User: The target is an NADPH-dependent FMN reductase from Bacillales.

Target sequence: MVSFKRQIAAADGVLIITPEYNWSVPGVLKNALDWLSRVDKVLINKPVMTAGVSGGMMGTIRAQLHLRQILQSPGLSANVLPPAGNEVLINFASQKFDESGQLIDTATIDLLDQVIEQFVQWIHTHRER

Starting nanobody, numbered sequentially: EVQLVESGGGLVQAGGSLRLSCAASGSLSSVYSSRWYRQAPGKQRELVASIRFSGTIKYVDSVKGRFTISRDNAENTLYLQMNSLKPEDTAVYYCWDLAIGILVKEYWGQGTQVTVSS

Co-folded model of the target and the binder:
Amino acid sequence: MVSFKRQIAAADGVLIITPEYNWSVPGVLKNALDWLSRVDKVLINKPVMTAGVSGGMMGTIRAQLHLRQILQSPGLSANVLPPAGNEVLINFASQKFDESGQLIDTATIDLLDQVIEQFVQWIHTHRER
Amino acid sequence: EVQLVESGGGLVQAGGSLRLSCAASGSLSSVYSSRWYRQAPGKQRELVASIRFSGTIKYVDSVKGRFTISRDNAENTLYLQMNSLKPEDTAVYYCWDLAIGILVKEYWGQGTQVTVSS
Repeated sequence: MVSFKRQIAAADGVLIITPEYNWSVPGVLKNALDWLSRVDKVLINKPVMTAGVSGGMMGTIRAQLHLRQILQSPGLSANVLPPAGNEVLINFASQKFDESGQLIDTATIDLLDQVIEQFVQWIHTHRER
Repeated sequence: EVQLVESGGGLVQAGGSLRLSCAASGSLSSVYSSRWYRQAPGKQRELVASIRFSGTIKYVDSVKGRFTISRDNAENTLYLQMNSLKPEDTAVYYCWDLAIGILVKEYWGQGTQVTVSS
């Protein structure tokens, strides 16, 4: 975990991909975020992009709404890519990934390309000048 | 720990060709996107060409039809074939890789000088 904090501190950004358990983030993700909010608070002002993958229709939207609220708390205070035009809600996952786990759905690949380009611009804008 | 290293720059007459290469000095996985930038003296660094893992390629208008970006994924090497070079192409050329896993990290090369004489 200390090594992971060091890696986050050195990174230019963080991609958080979440499933949705009981309409929210997984307990293990919440625990990891709680740990990251203490002592060395490596997410403060760190560029963050959220995404989610679900087997159902909603693409983890409820979990991502909660995640965005969590990331705003004082101990995390991440520079989260704003959601308008940038939401990555991958639904019906069994139809979009092959047996090896590779993303094969072209519409989803195109969306990711678009949002990741916006995230790169976000990183450059928030590189502190 | 990973560094990008450019090669293939140099002095060339107008109308000539150069091929730039960019190789990682260590293991670099999860490359999502690669780009070439250039910076002429007294100017800001500008995007020249990009290639994404999905295969999408883009060029700045001033080099369309003359430059070709490509990537050898087996060798983890990025290329820029520059044909019909003009004096205004004179710049330091930088390669750039974006690696995406849980962590997002961009990597820059040190730059290689391209000089096109008239």

Model: All structures and binding effects described here are computed predictions, not measurements.

User: What does E106W in the nanobody's CDR3 do?

Model: It gives a predicted loss, so it is dropped. Glu106 forms a salt bridge with the target's Arg127 and a hydrogen bond with His124. Tryptophan rests against Asp12, Ile123 and His124 but gives up both bonds, which probably matter more than the added nonpolar surface.

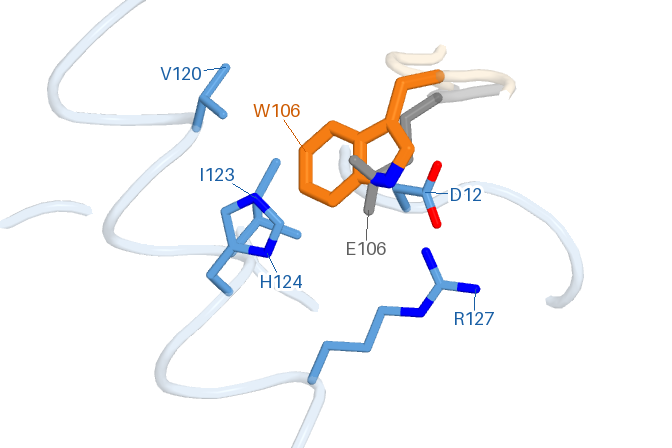
E106W beside target Asp12, His124 and Arg127, with the old side chain gray, the new one orange and target residues blue. These views use one predicted model apiece and draw its polar contacts as dashes; a bond that most other predictions lack is treated as absent in the text.

User: What about K105R, next door?

Model: Predicted binding is essentially unchanged, and lysine stays. Lys105 hydrogen-bonds to the backbone of target Ala10, whereas arginine keeps the charge but only grazes Asp12. That hydrogen bond seems dispensable.

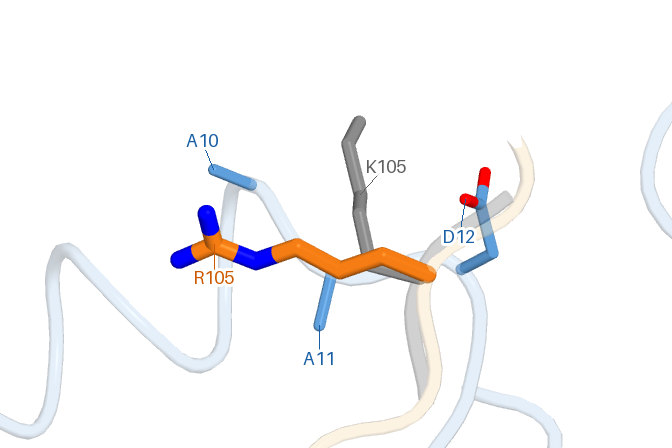
K105R near target Ala10, Ala11 and Asp12.

User: And R52L in CDR2?

Model: This is a predicted gain and becomes the working design. Leucine gives up arginine's salt bridge with target Glu117 but still touches Asp113. The binder's Phe53 and Ser54 gain backbone hydrogen bonds to Asp113, while its Tyr32 loses one to that residue's backbone. The smaller side chain may let CDR2 settle better against this helix.

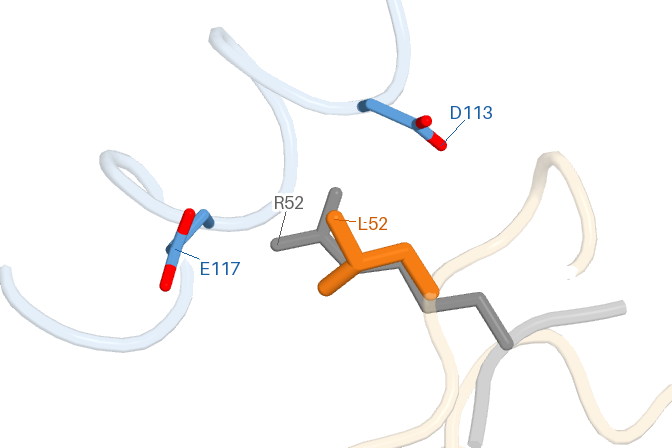
R52L with target Asp113 and Glu117.

User: How does K105R fare on that background?

Model: The prediction is level, so it is not adopted. Both residues now form a salt bridge with target Asp12, and arginine trades the Ala10 hydrogen bond for contact with Ala11. Either positive side chain appears to serve.

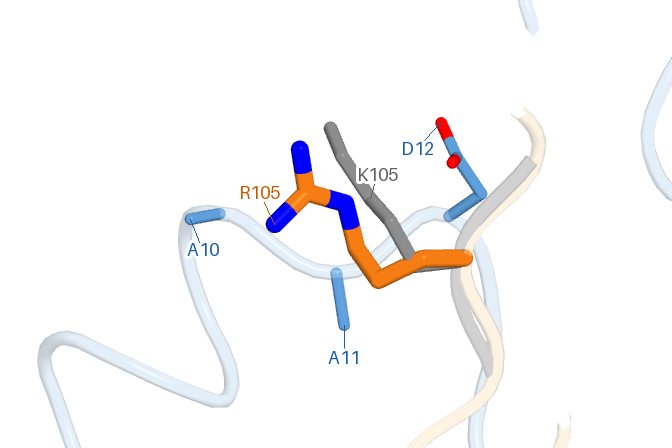
K105R alongside target Ala10, Ala11 and Asp12.

User: What happens with S54A in CDR2?

Model: A predicted loss follows, and serine is retained. Ser54 hydrogen-bonds to target Asp113 through both hydroxyl and backbone. Alanine makes neither bond and leans on Ile109 instead. The binder's Tyr32 picks up a bond to Asp113, but apparently cannot replace a small donor seated against the carboxylate.

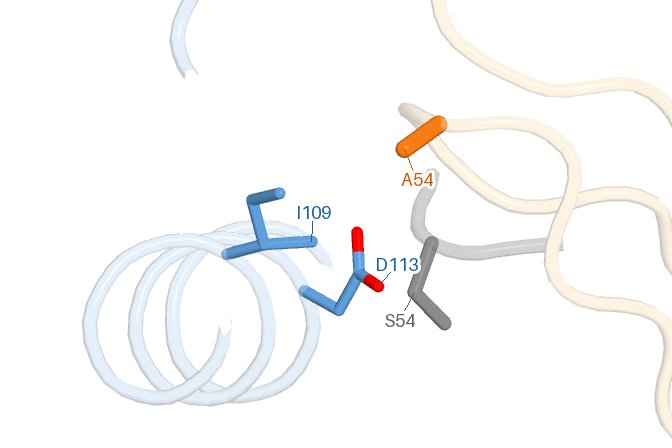
S54A with target Ile109 and Asp113.

User: What about L52V/F53H/L103G?

Model: The predicted effect is neutral, leaving the working design as it is. Val52 only brushes target Asp113, His53 loses phenylalanine's contacts with Ile109, Leu112 and Asp113, and Gly103 gives up leucine's packing against Gln7, Ile8 and Ala11. Elsewhere, the binder's Tyr32 bonds to Asp113 and its Ile102 reaches Gln7, while Ser54 and Ile100 each lose a contact. The contacts do not explain why so much can go at no apparent cost.

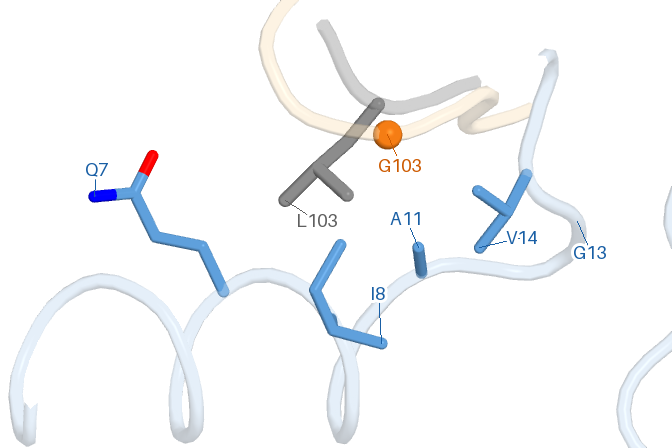
L103G near target Gln7, Ile8 and Ala11.

User: And L98S in CDR3?

Model: It is set aside as a predicted loss. Leu98 lies against target Val120, while serine makes no lasting contact, and the binder's Phe53 and Val104 switch packing partners. A short polar side chain probably suits this hydrophobic helix face poorly.

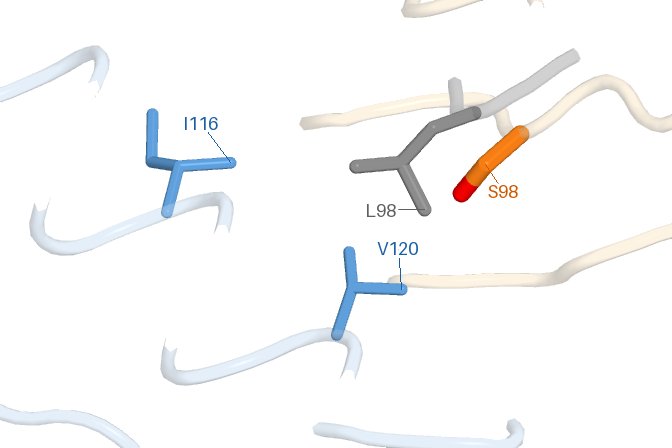
L98S beside target Ile116 and Val120.

User: How does S54F/L98P/L103V do?

Model: The predicted loss is large, and the variant is discarded. It has no reliable modelled placement, so its contacts are unknown. Phe54 lacks the hydroxyl that bonds to target Asp113, Pro98 may distort CDR3, and Val103 shortens the side chain facing Gln7 and Ile8. No single change can be blamed.

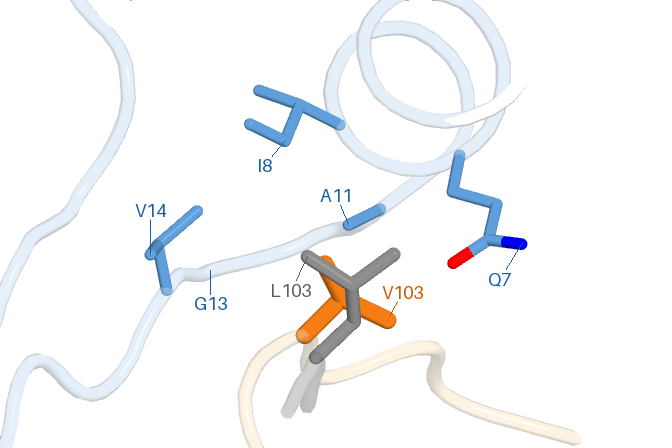
L103V with target Gln7, Ile8 and Ala11.

User: What about I100L/L103I, both in CDR3?

Model: Together they bring a predicted gain and form the new working design. Leu100 keeps the contact with target Ile116 and adds Leu15, while Ile103 retains Gln7, Ile8 and Ala11. The binder's Phe53 also reaches Ile116. Different branching may fit this hydrophobic surface more closely, though neither change is tested alone.

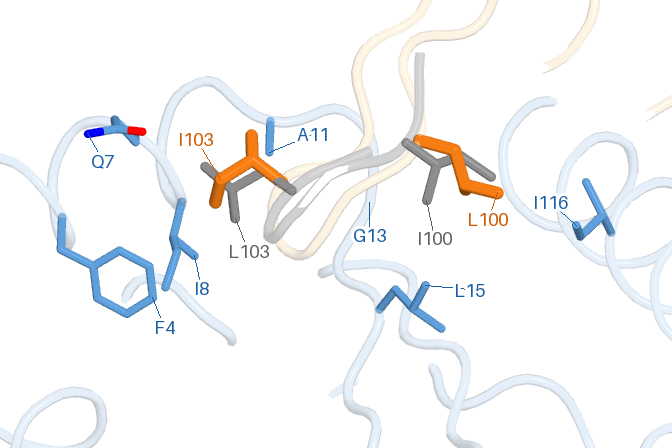
I100L/L103I among target Gln7, Ile8, Ala11, Leu15 and Ile116.

User: And S54R/L98S/G101S?

Model: This variant shows a large predicted loss and is not kept. Its position on the target is too uncertain to read contacts. It removes the serine that bonds to target Asp113, plus a leucine and a glycine that now only skim the surface. Replacing Ser54 or Leu98 alone was already unfavorable, so both may contribute.

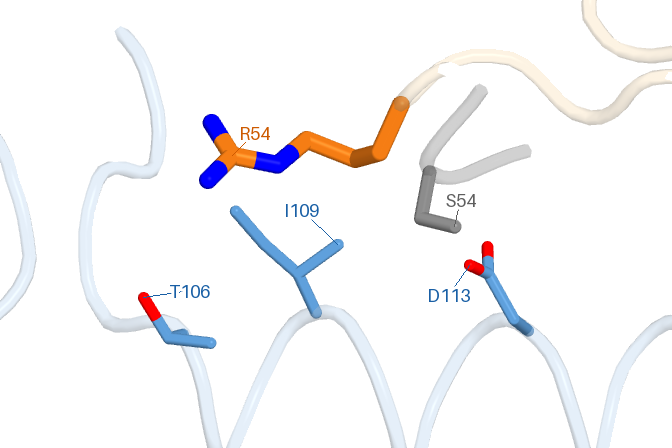
S54R near target Ile109 and Asp113.

User: What does L28I/F53S/I103P do?

Model: The result is a large predicted loss, so the working design stands. Position 28, in CDR1, has no stable target contact either way. Ser53 loses phenylalanine's contacts with target Leu112, Asp113 and Ile116, and Pro103 loses Ile8. The binder's Ser54 also loses both bonds to Asp113 and its Leu52 leaves Glu117, although Tyr32 gains a bond to Asp113. CDR2 seems to loosen, but the changes cannot be separated.

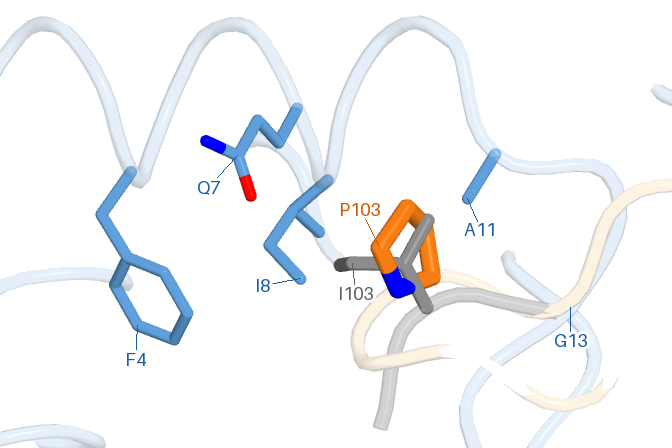
I103P with target Gln7, Ile8 and Ala11.

User: What about L52R/K105R?

Model: The pair is a predicted loss and is dropped. Arg52 restores the salt bridge to target Glu117, and Arg105 keeps the one to Asp12 while exchanging the Ala10 bond for contact with Ala11. These contacts do not account for the decline.

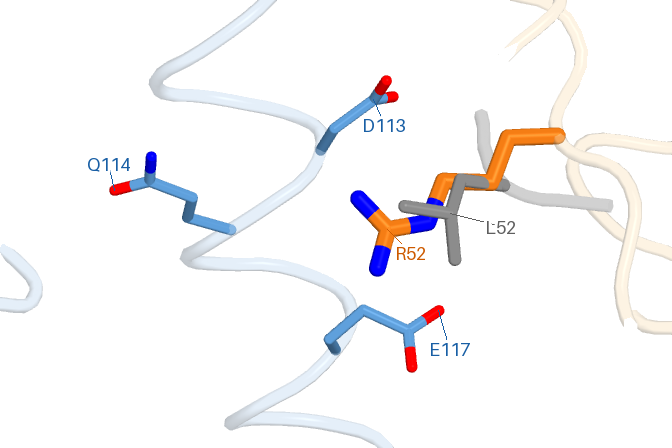
L52R beside target Asp113 and Glu117.

User: And K105R alone?

Model: It makes no appreciable predicted difference, and lysine remains. Arginine sits only loosely by target Ala10, Ala11 and Asp12, without lysine's hydrogen bond or salt bridge. Even that bridge seems to contribute little.

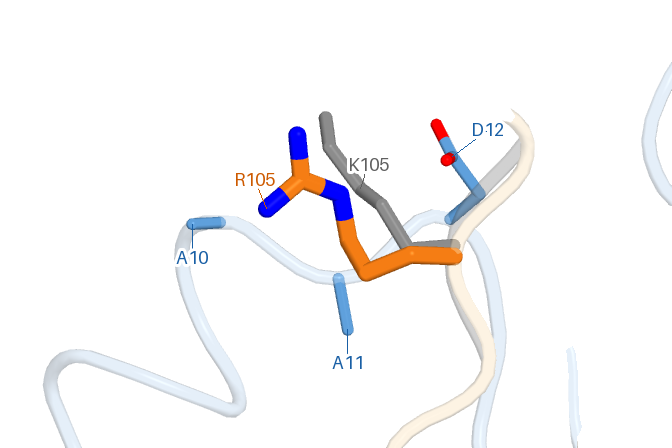
K105R next to target Ala10, Ala11 and Asp12.

User: And L52R alone?

Model: That is a predicted loss, so leucine stays, and it likely explains the pair's result. Arginine gains the bridge to target Glu117, but the binder's Phe53 loses its contacts with Leu112, Asp113 and Ile116. On this background, the longer side chain may unsettle its neighbor.

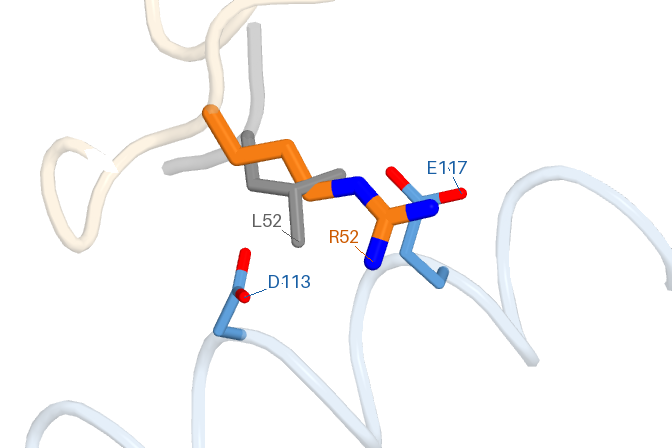
L52R against target Asp113 and Glu117.

User: What happens with Y32T/L52R/I102A?

Model: The combination earns a predicted gain and is carried forward. Arg52 bridges to target Glu117, this time with the binder's Phe53 contacts intact. Ala102 in CDR3 loses contact with target Phe4 but keeps its backbone bond to Leu15, and the binder's Arg35 gains contact with Val120. Position 32, in CDR1, has no persistent target contact before or after. Since L52R alone was unfavorable, one or both smaller side chains may help accommodate it.

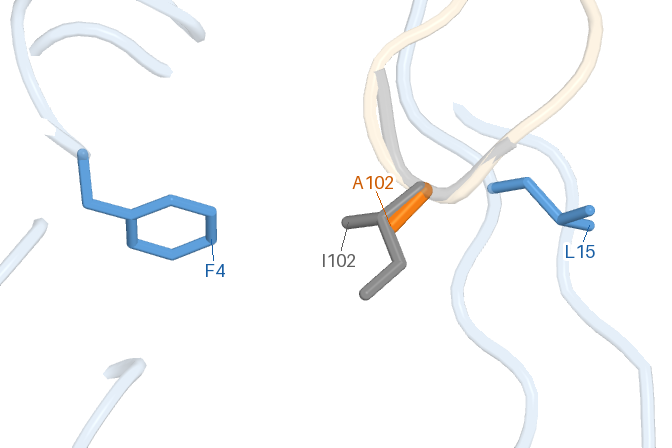
I102A near target Phe4 and Leu15.

User: Which design is best overall?

Model: That last variant, a large predicted gain over the start, with a confidently modelled interface. Its net changes are Y32T/I100L/I102A/L103I.

Final sequence: EVQLVESGGGLVQAGGSLRLSCAASGSLSSVTSSRWYRQAPGKQRELVASIRFSGTIKYVDSVKGRFTISRDNAENTLYLQMNSLKPEDTAVYYCWDLALGAIVKEYWGQGTQVTVSS

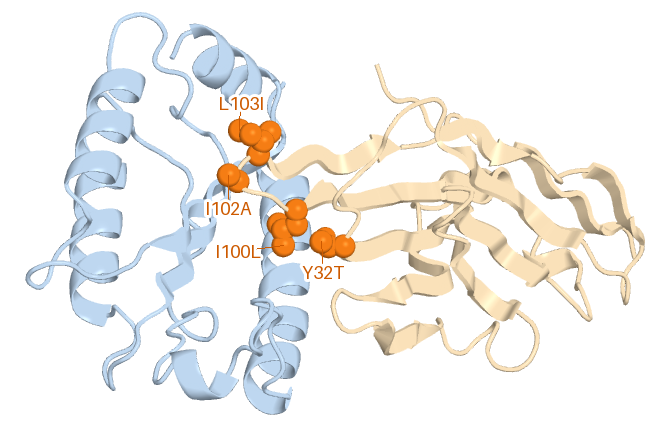
The final complex, with the target pale blue, the binder pale orange and side chains that differ from the start as orange spheres.

User: What does this target want from a binder?

Model: The predictions favor a CDR3 that pairs backbone to backbone with the target's Asp12, Gly13 and Leu15, through binder positions 102 and 104. Around it, they favor hydrophobic side chains: Trp96 and Leu98 near target Val120, Leu100 against Ile116 and Phe119, Ile103 against Gln7 and Ile8, and Val104 against Val14 and Phe119. Position 102 can be small, at least in the final combination.

On the polar side, they favor binder Ser54 bonding to target Asp113, with Phe53 alongside on Leu112 and Ile116, and binder Glu106 meeting His124 and Arg127. Binder Arg35 pairs with target Glu117, though it is never varied. Position 105 accepts lysine or arginine, while position 52 prefers leucine unless arginine comes with Y32T/I102A.

They disfavor replacing Ser54, putting serine at 98 or tryptophan at 106, and adding a salt bridge at the expense of neighboring contacts. Prolines in CDR3 also warrant caution, although they appear only alongside other changes.